Researcher: The target is a bacterial DUF4065 domain-containing protein: MKALYVAKYILAKCTNDGHPISNLQLQKILYYIQYEFLTKYDEPLFEDDFEAWKFGPVIPSIYYKYCAGGSLKIISNDNADEDFNDLYLNQKYVIDEIVEKQRIKYPWNLVNEVHKKNKAWDKVFSQGAGSGKIIQQKDIKENGF

The starting minibinder is: SEAARAARDGGADPEVVQRVLDRSPDMSESAKRKLMEIVKAFDPETMQEILESLTDEELEEVIALIQAHFPIEMIMLADLAVSELERRRAQ

Predicted starting complex, target first:
């Protein structure tokens, strides 16, 4: 499915739970979710690629969607329980557990976890030489964390 | 695009940032200096140490500057600055 669909679910859940999140948190949570599906279910949840950016793995289309207007916490008007029927209940369960665990972390912890030396992001970013290059799903699965 | 490239690198071109800072008399010189260090750095531990060294007032100045002048290029740094203020208020 499209990562934007999953992103909208995450944002709806966070707003509905009274815990809205930032663009930076959203990008890191999407990376944790994709890693979980690649490692536990041997398939990606979404088709979109992560790029290696300075602050970690980023899906550019999602970044640009949520940086307009200068809002630091993203508010959704969607209903997480009713508006996301293309996600199976077991997928929502996995997503919810990751979201609830990761959204309470200090965001520098999220940044530092994805920046671990010799892991997928670090190898691709290569101290800036690889900025904007795709982090392959194979590398996320084998070496994401 | 220039903004897309800057976003990937976590900040606008240092020369562009400096020109905006030169026109920002209400921002403290300490905050300007530290922001330029973050813009030039690639090491996340160094960026975190610098950002955590800012006072609450300096963090608010950095957030306001980014929102006014670099909302595409530097929003993730603004997100981190807000998160540091939130962390301090929860202590």
């Amino acid at each position: 499915m499209k990562a934007l669909y999953v992103a909208k679910y995450i944002l709806a859940k966070c707003t509905n739970d009274g815990h809205p999140i930032s663009n930076l948190q959203l990008q890191k949570i999407l990376y944790y979710i994709q890693y979980e599906f690649l490692t536990k279910y041997d398939e990606p949840l979404f088709e979109d690629d992560f790029e290696a950016w300075k602050f970690g793995p980023v899906i550019p289309s999602i970044y640009y969607k949520y940086c307009a207007g200068g809002s630091l916490k993203i508010i959704s008007n969607d209903n997480a329980d009713e508006d996301f029927n293309d996600l199976y209940l077991n997928q929502k369960y996995v997503i919810d557990e990751i979201v609830e665990k990761q959204r309470i972390k200090y965001p520098w912890n999220l940044v530092n976890e994805v920046h671990k030396k010799n892991k997928a992001w670090d190898k691709v970013f290569s101290q800036g030489a690889g900025s904007g290059k795709i982090i392959q799903q194979k590398d996320i699965k084998e070496n994401g964390f | 695009s220039e903004a897309a490239r800057a976003a990937r690198d976590g900040g606008a071109d240092p020369e562009v940032v400096q020109r905006v800072l030169d026109r920002s008399p209400d921002m403290s010189e300490s905050a300007k200096r530290k922001l330029m260090e973050i813009v030039k750095a690639f090491d996340p531990e160094t960026m975190q140490e610098i950002l955590e060294s800012l006072t609450d007032e300096e963090l608010e100045e950095v957030i306001a500057l980014i929102q006014a002048h670099f909302p595409i290029e530097m929003i993730m740094l603004a997100d981190l600055a807000v998160s540091e203020l939130e962390r301090r208020r929860a202590q």

Modeller: Every structure and verdict here is computed, and none has been checked by experiment.

Researcher: The first step is A41→Y, in a binder loop. What happens?

Modeller: It is predicted to be tolerated. Alanine and tyrosine both hydrogen-bond to target K54 through their backbone, which probably explains why the ring adds nothing. The starting design remains the parent.

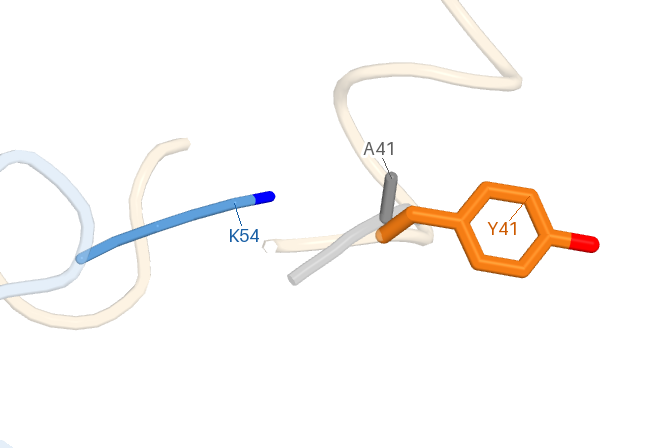
Binder A41→Y beside target K54, with the old side chain gray, the new one orange and target residues blue. Throughout, dashed lines are the polar contacts of just the one model drawn; some don't hold up in repeat predictions, and the text doesn't count them.

Researcher: What about L80→M, in the binder's sixth helix?

Modeller: That is predicted to be damaging. Leucine nestles among target L24, F55, P107 and W108, while methionine reaches only F55. Despite some new contacts elsewhere, binder E52 and E84 also lose their hydrogen bonds to target Y106. Branched leucine seems to fill this hydrophobic patch better.

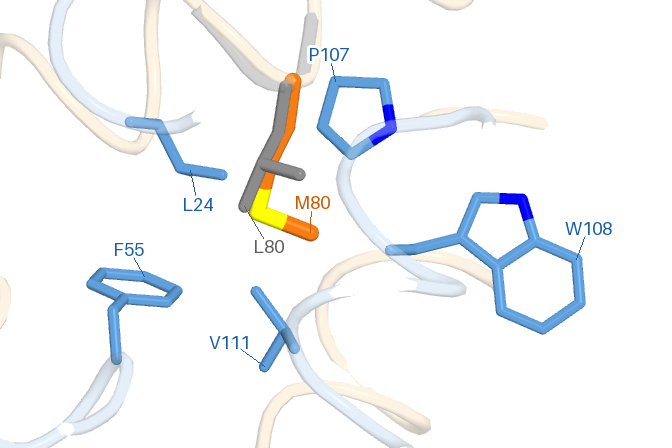
L80→M with target L24, F55, P107, W108 and V111.

Researcher: And E84→R, one turn along?

Modeller: The prediction is damaging. Glutamate hydrogen-bonds to target Y106, which arginine only grazes. Binder E52, Q67 and E86 lose polar contacts too, so the long, positive side chain may unsettle more than its own site.

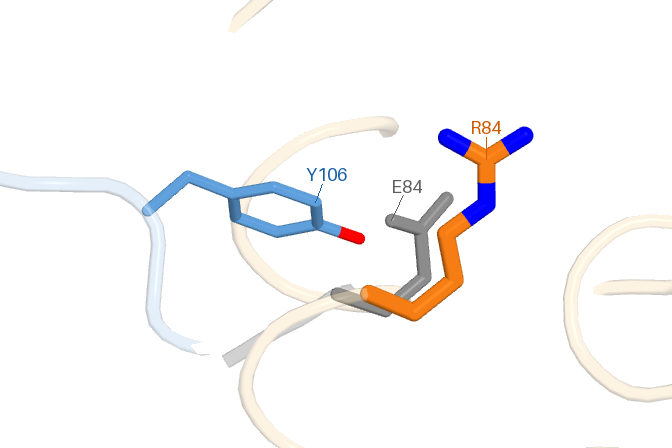
E84→R with target Y106.

Researcher: How does R87→V fare, near the end of that helix?

Modeller: It comes out as tolerated, with no gain to keep. Valine lies against target Y106 as arginine does, suggesting that this contact needs no charge.

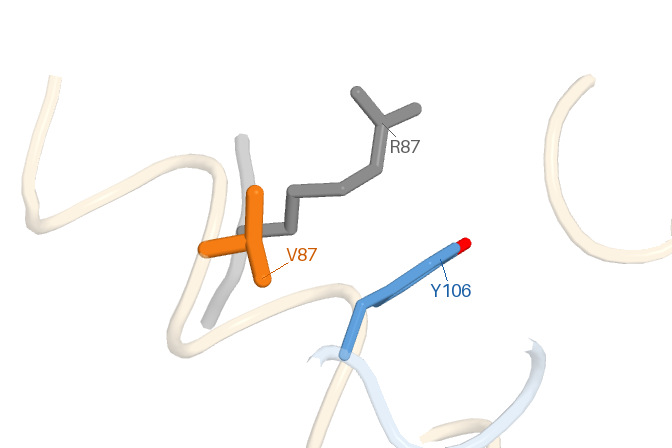
R87→V with target Y106.

Researcher: Suppose A4→V and R8→N in the first helix come with I38→P in the third and M47→Q in the fourth.

Modeller: Together they are predicted to be severely damaging, leaving no reliable placement for the binder. In the parent, R8 touches target W53 and G132 and pairs backbones with K54, while M47 meets K54, F55 and W108. A4 and I38 hardly reach the target. Proline could disrupt its helix, and glutamine may suit the aromatic patch poorly, but no single substitution can be blamed.

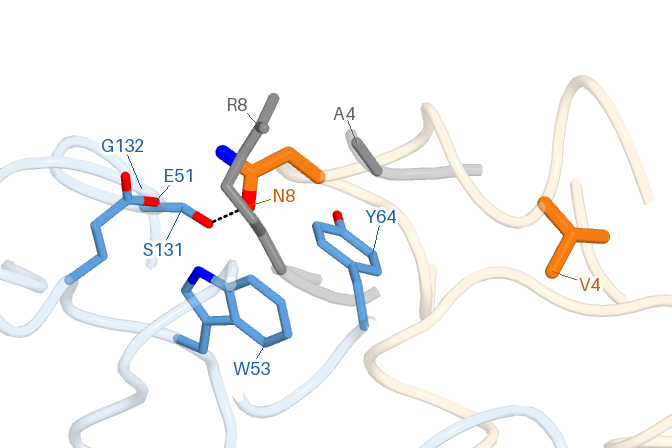
R8→N and A4→V with target E51, W53, Y64, S131 and G132.

Researcher: What does E52→A do in the fourth helix?

Modeller: It is predicted to be damaging. Glutamate hydrogen-bonds to target Y106, whereas alanine makes no lasting contact. It may simply be too short to reach.

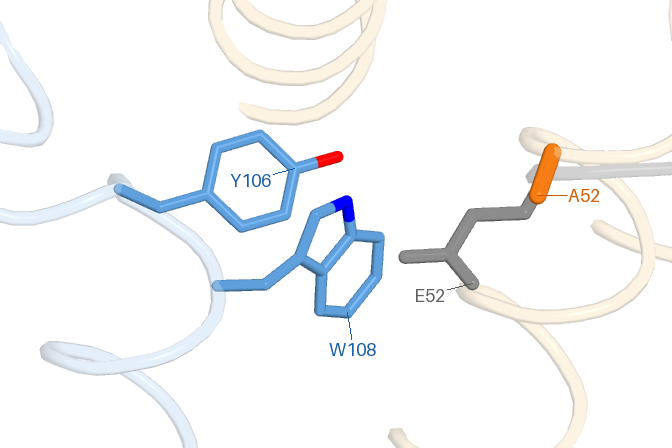
E52→A with target Y106 and W108.

Researcher: And A4→S in the first helix?

Modeller: Damaging, by the prediction. Alanine only brushes target Y64, and serine gains a hydrogen bond to it, so the contacts don't explain the decline.

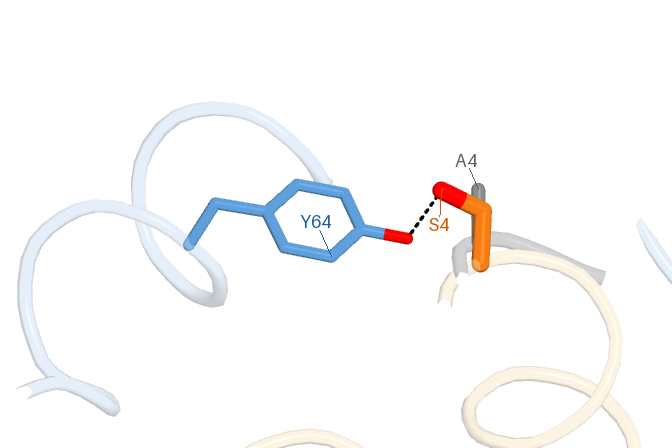
A4→S with target Y64.

Researcher: What comes of Q48→N, in the fourth helix?

Modeller: The shorter amide is predicted to be damaging. It still rests against target W108 but loses glutamine's hydrogen bond to N112, presumably for lack of reach. The bond from binder E52 to target Y106 also goes.

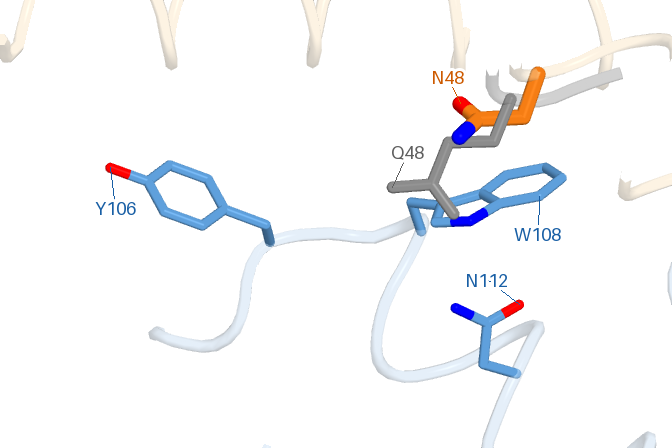
Q48→N with target Y106, W108 and N112.

Researcher: How about V82→A in the sixth helix?

Modeller: This is predicted to be advantageous and becomes the parent. Valine leans on target L72, which alanine scarcely touches, and binder M47 loses contact with target K54. Those losses don't account for a gain, though alanine generally favors a helix more than valine does.

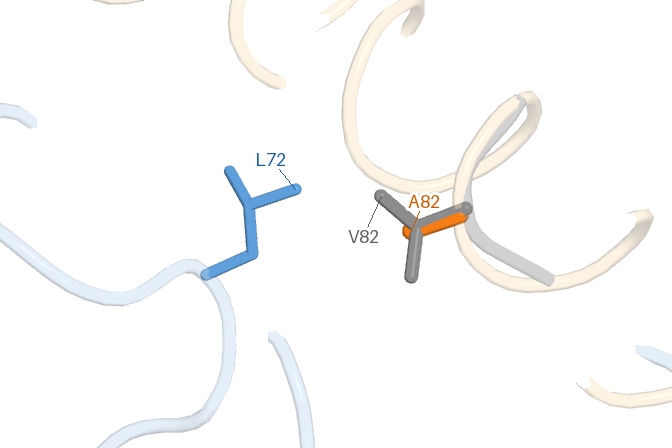
V82→A with target L72.

Researcher: And S83→G next door?

Modeller: It is predicted to be advantageous, so it joins A82 in the parent. Serine sits against target P107, while glycine only skims P107 and Y106. Binder Q48 regains its hydrogen bond to target N112. Removing the side chain may let the surfaces settle together.

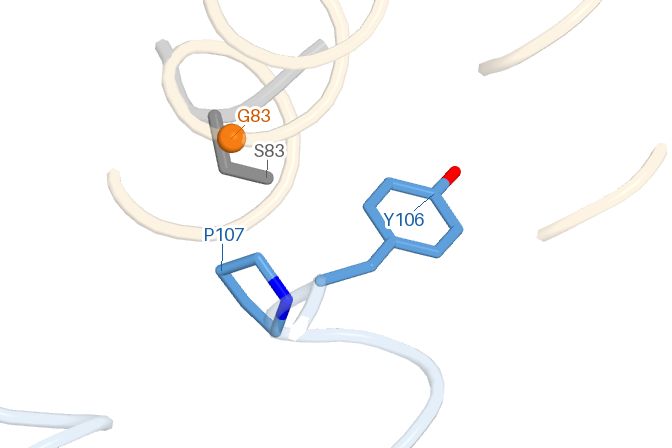
S83→G with target Y106 and P107.

Researcher: Now take P44→T and L51→M in the fourth helix, with M76→F and D79→N in the sixth.

Modeller: The set is predicted to be advantageous, and all four carry forward. Proline touches target H115; threonine hydrogen-bonds to it and also meets K54 and F55. M51 lies against target W108, which leucine hardly reaches. F76 keeps methionine's contacts with target L24, Q27, F55, V58 and Y63 and adds N23, a plausible fit for a ring among aromatic neighbors. N79 preserves aspartate's contacts. Elsewhere, binder L77 gains target F55, while I75 and A78 lose L72. This step alone cannot apportion the credit.

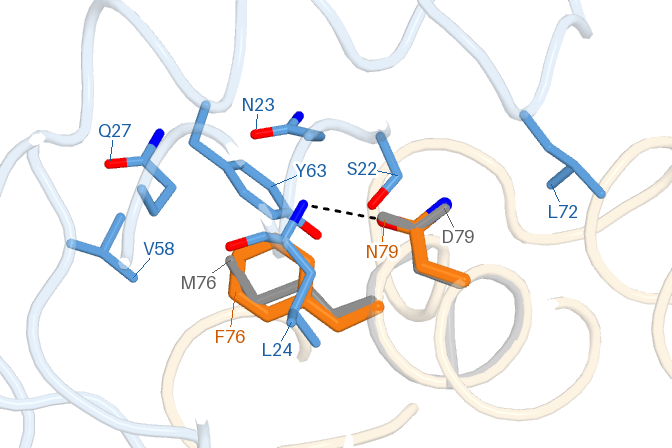
M76→F and D79→N with target S22, N23, L24, Q27, V58, Y63 and L72.

Researcher: What if N79→D restores the aspartate?

Modeller: The reversal is predicted to be tolerated, and the parent keeps N79. Both residues touch target S22 and L24 and hydrogen-bond to the L24 backbone. The preceding gain therefore probably comes from among the other three substitutions.

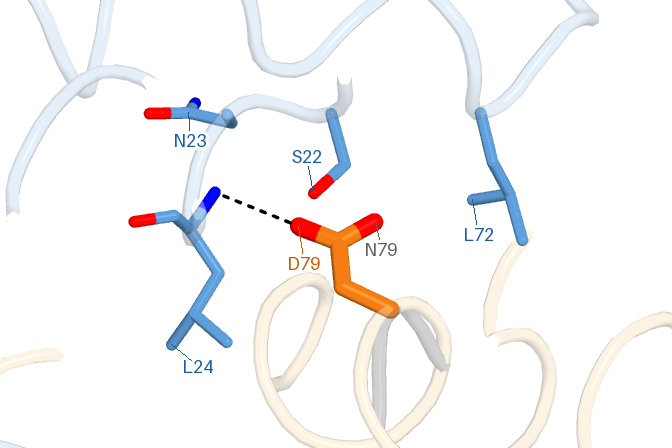
N79→D with target S22, N23, L24 and L72.

Researcher: What about E84→M in the same helix?

Modeller: It is tolerated in the prediction, leaving the parent unchanged. Methionine trades the hydrogen bond to target Y106 for nonpolar contact. Arginine offered little of either, on an earlier parent, so some steady contact with the tyrosine may be what counts.

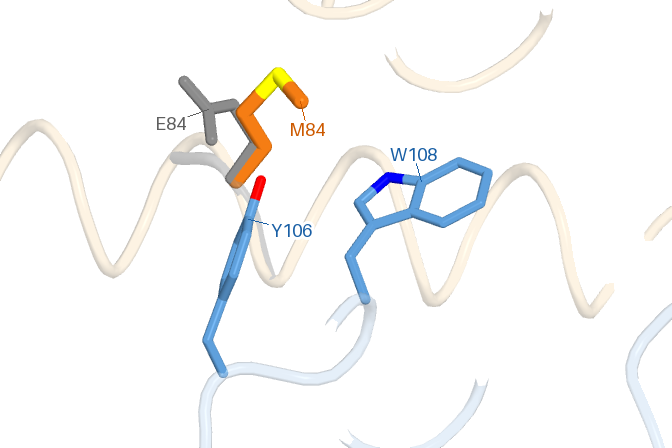
E84→M with target Y106 and W108.

Researcher: And Q67→M, in the fifth helix?

Modeller: The prediction is neutral, so Q67 stays. Methionine gives up the hydrogen bond to the backbone of target G70 but still touches L72, suggesting that the bond is dispensable.

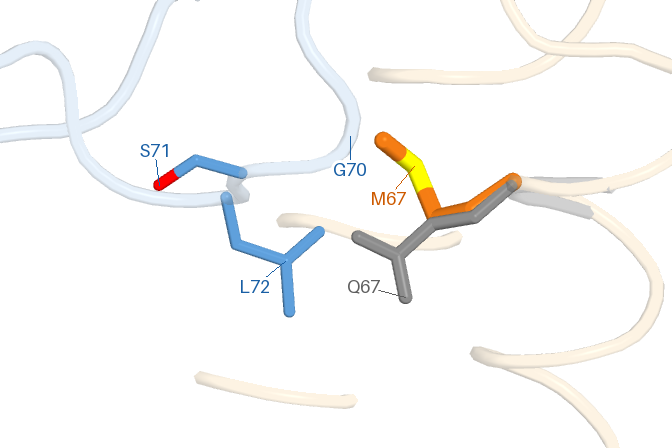
Q67→M with target G70, S71 and L72.

Researcher: Consider D9→S in the first helix, L54→M in a loop, and I75→Q and N79→D in the sixth helix.

Modeller: The combination is predicted to be tolerated and is not kept. S9 loses aspartate's hydrogen bond to target S131 and only grazes K54. Binder position 54 has no stable target contact either way. Q75 meets target Y63 and C67 as isoleucine does, and D79 keeps asparagine's contacts. Opposing effects could be cancelling.

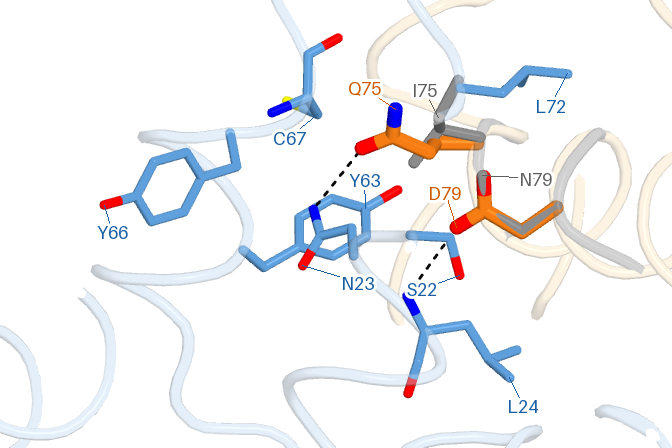
I75→Q and N79→D with target S22, N23, L24, Y63, Y66, C67 and L72.

Researcher: How does E52→L fare in the fourth helix?

Modeller: It is predicted to be tolerated, and E52 stays. Leucine loses the hydrogen bond and only brushes target Y106, so that bond is not essential here. Its extra bulk over alanine may help, but the parents also differ.

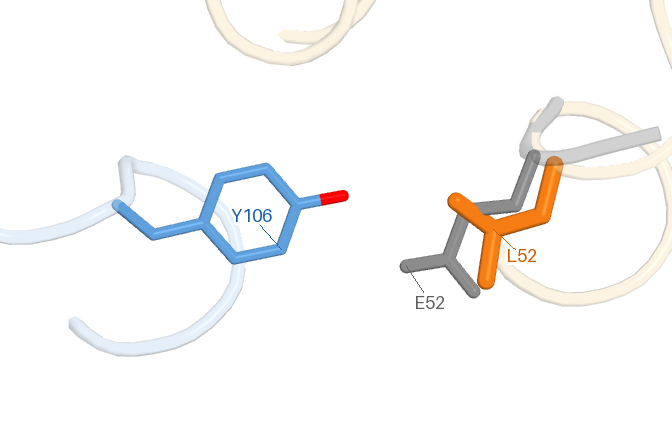
E52→L with target Y106.

Researcher: Which design comes out best?

Modeller: The one carrying P44→T, L51→M, M76→F, D79→N, V82→A and S83→G. Its modelled interface is confident, and it is predicted to be far better than the start: SEAARAARDGGADPEVVQRVLDRSPDMSESAKRKLMEIVKAFDTETMQEIMESLTDEELEEVIALIQAHFPIEMIFLANLAAGELERRRAQ

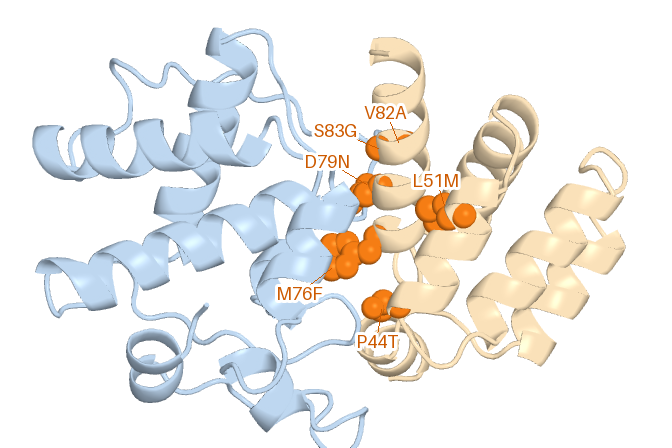
The final complex, with target pale blue, binder pale orange and changed side chains as orange spheres.

Researcher: So what does this target want from a binder?

Modeller: The predictions favor a hydrophobic center covering target L24, F55, Y63 and W108. Binder L80 does better as leucine than methionine, and is joined by F76, M47 and M51, whose individual contributions are unresolved. Around them, Q48 has the length to bond to target N112, T44 bonds to H115, and either asparagine or aspartate at 79 bonds to the L24 backbone. Binder R8 and F42 hold target K54 through their own backbones.

Facing target Y106, binder 52 accepts glutamate or leucine, 84 glutamate or methionine, and 87 arginine or valine. Small residues are favored at 82 and 83. The predictions argue against alanine at 52, arginine at 84, asparagine at 48, serine at 4, and the combination of V4, N8, P38 and Q47.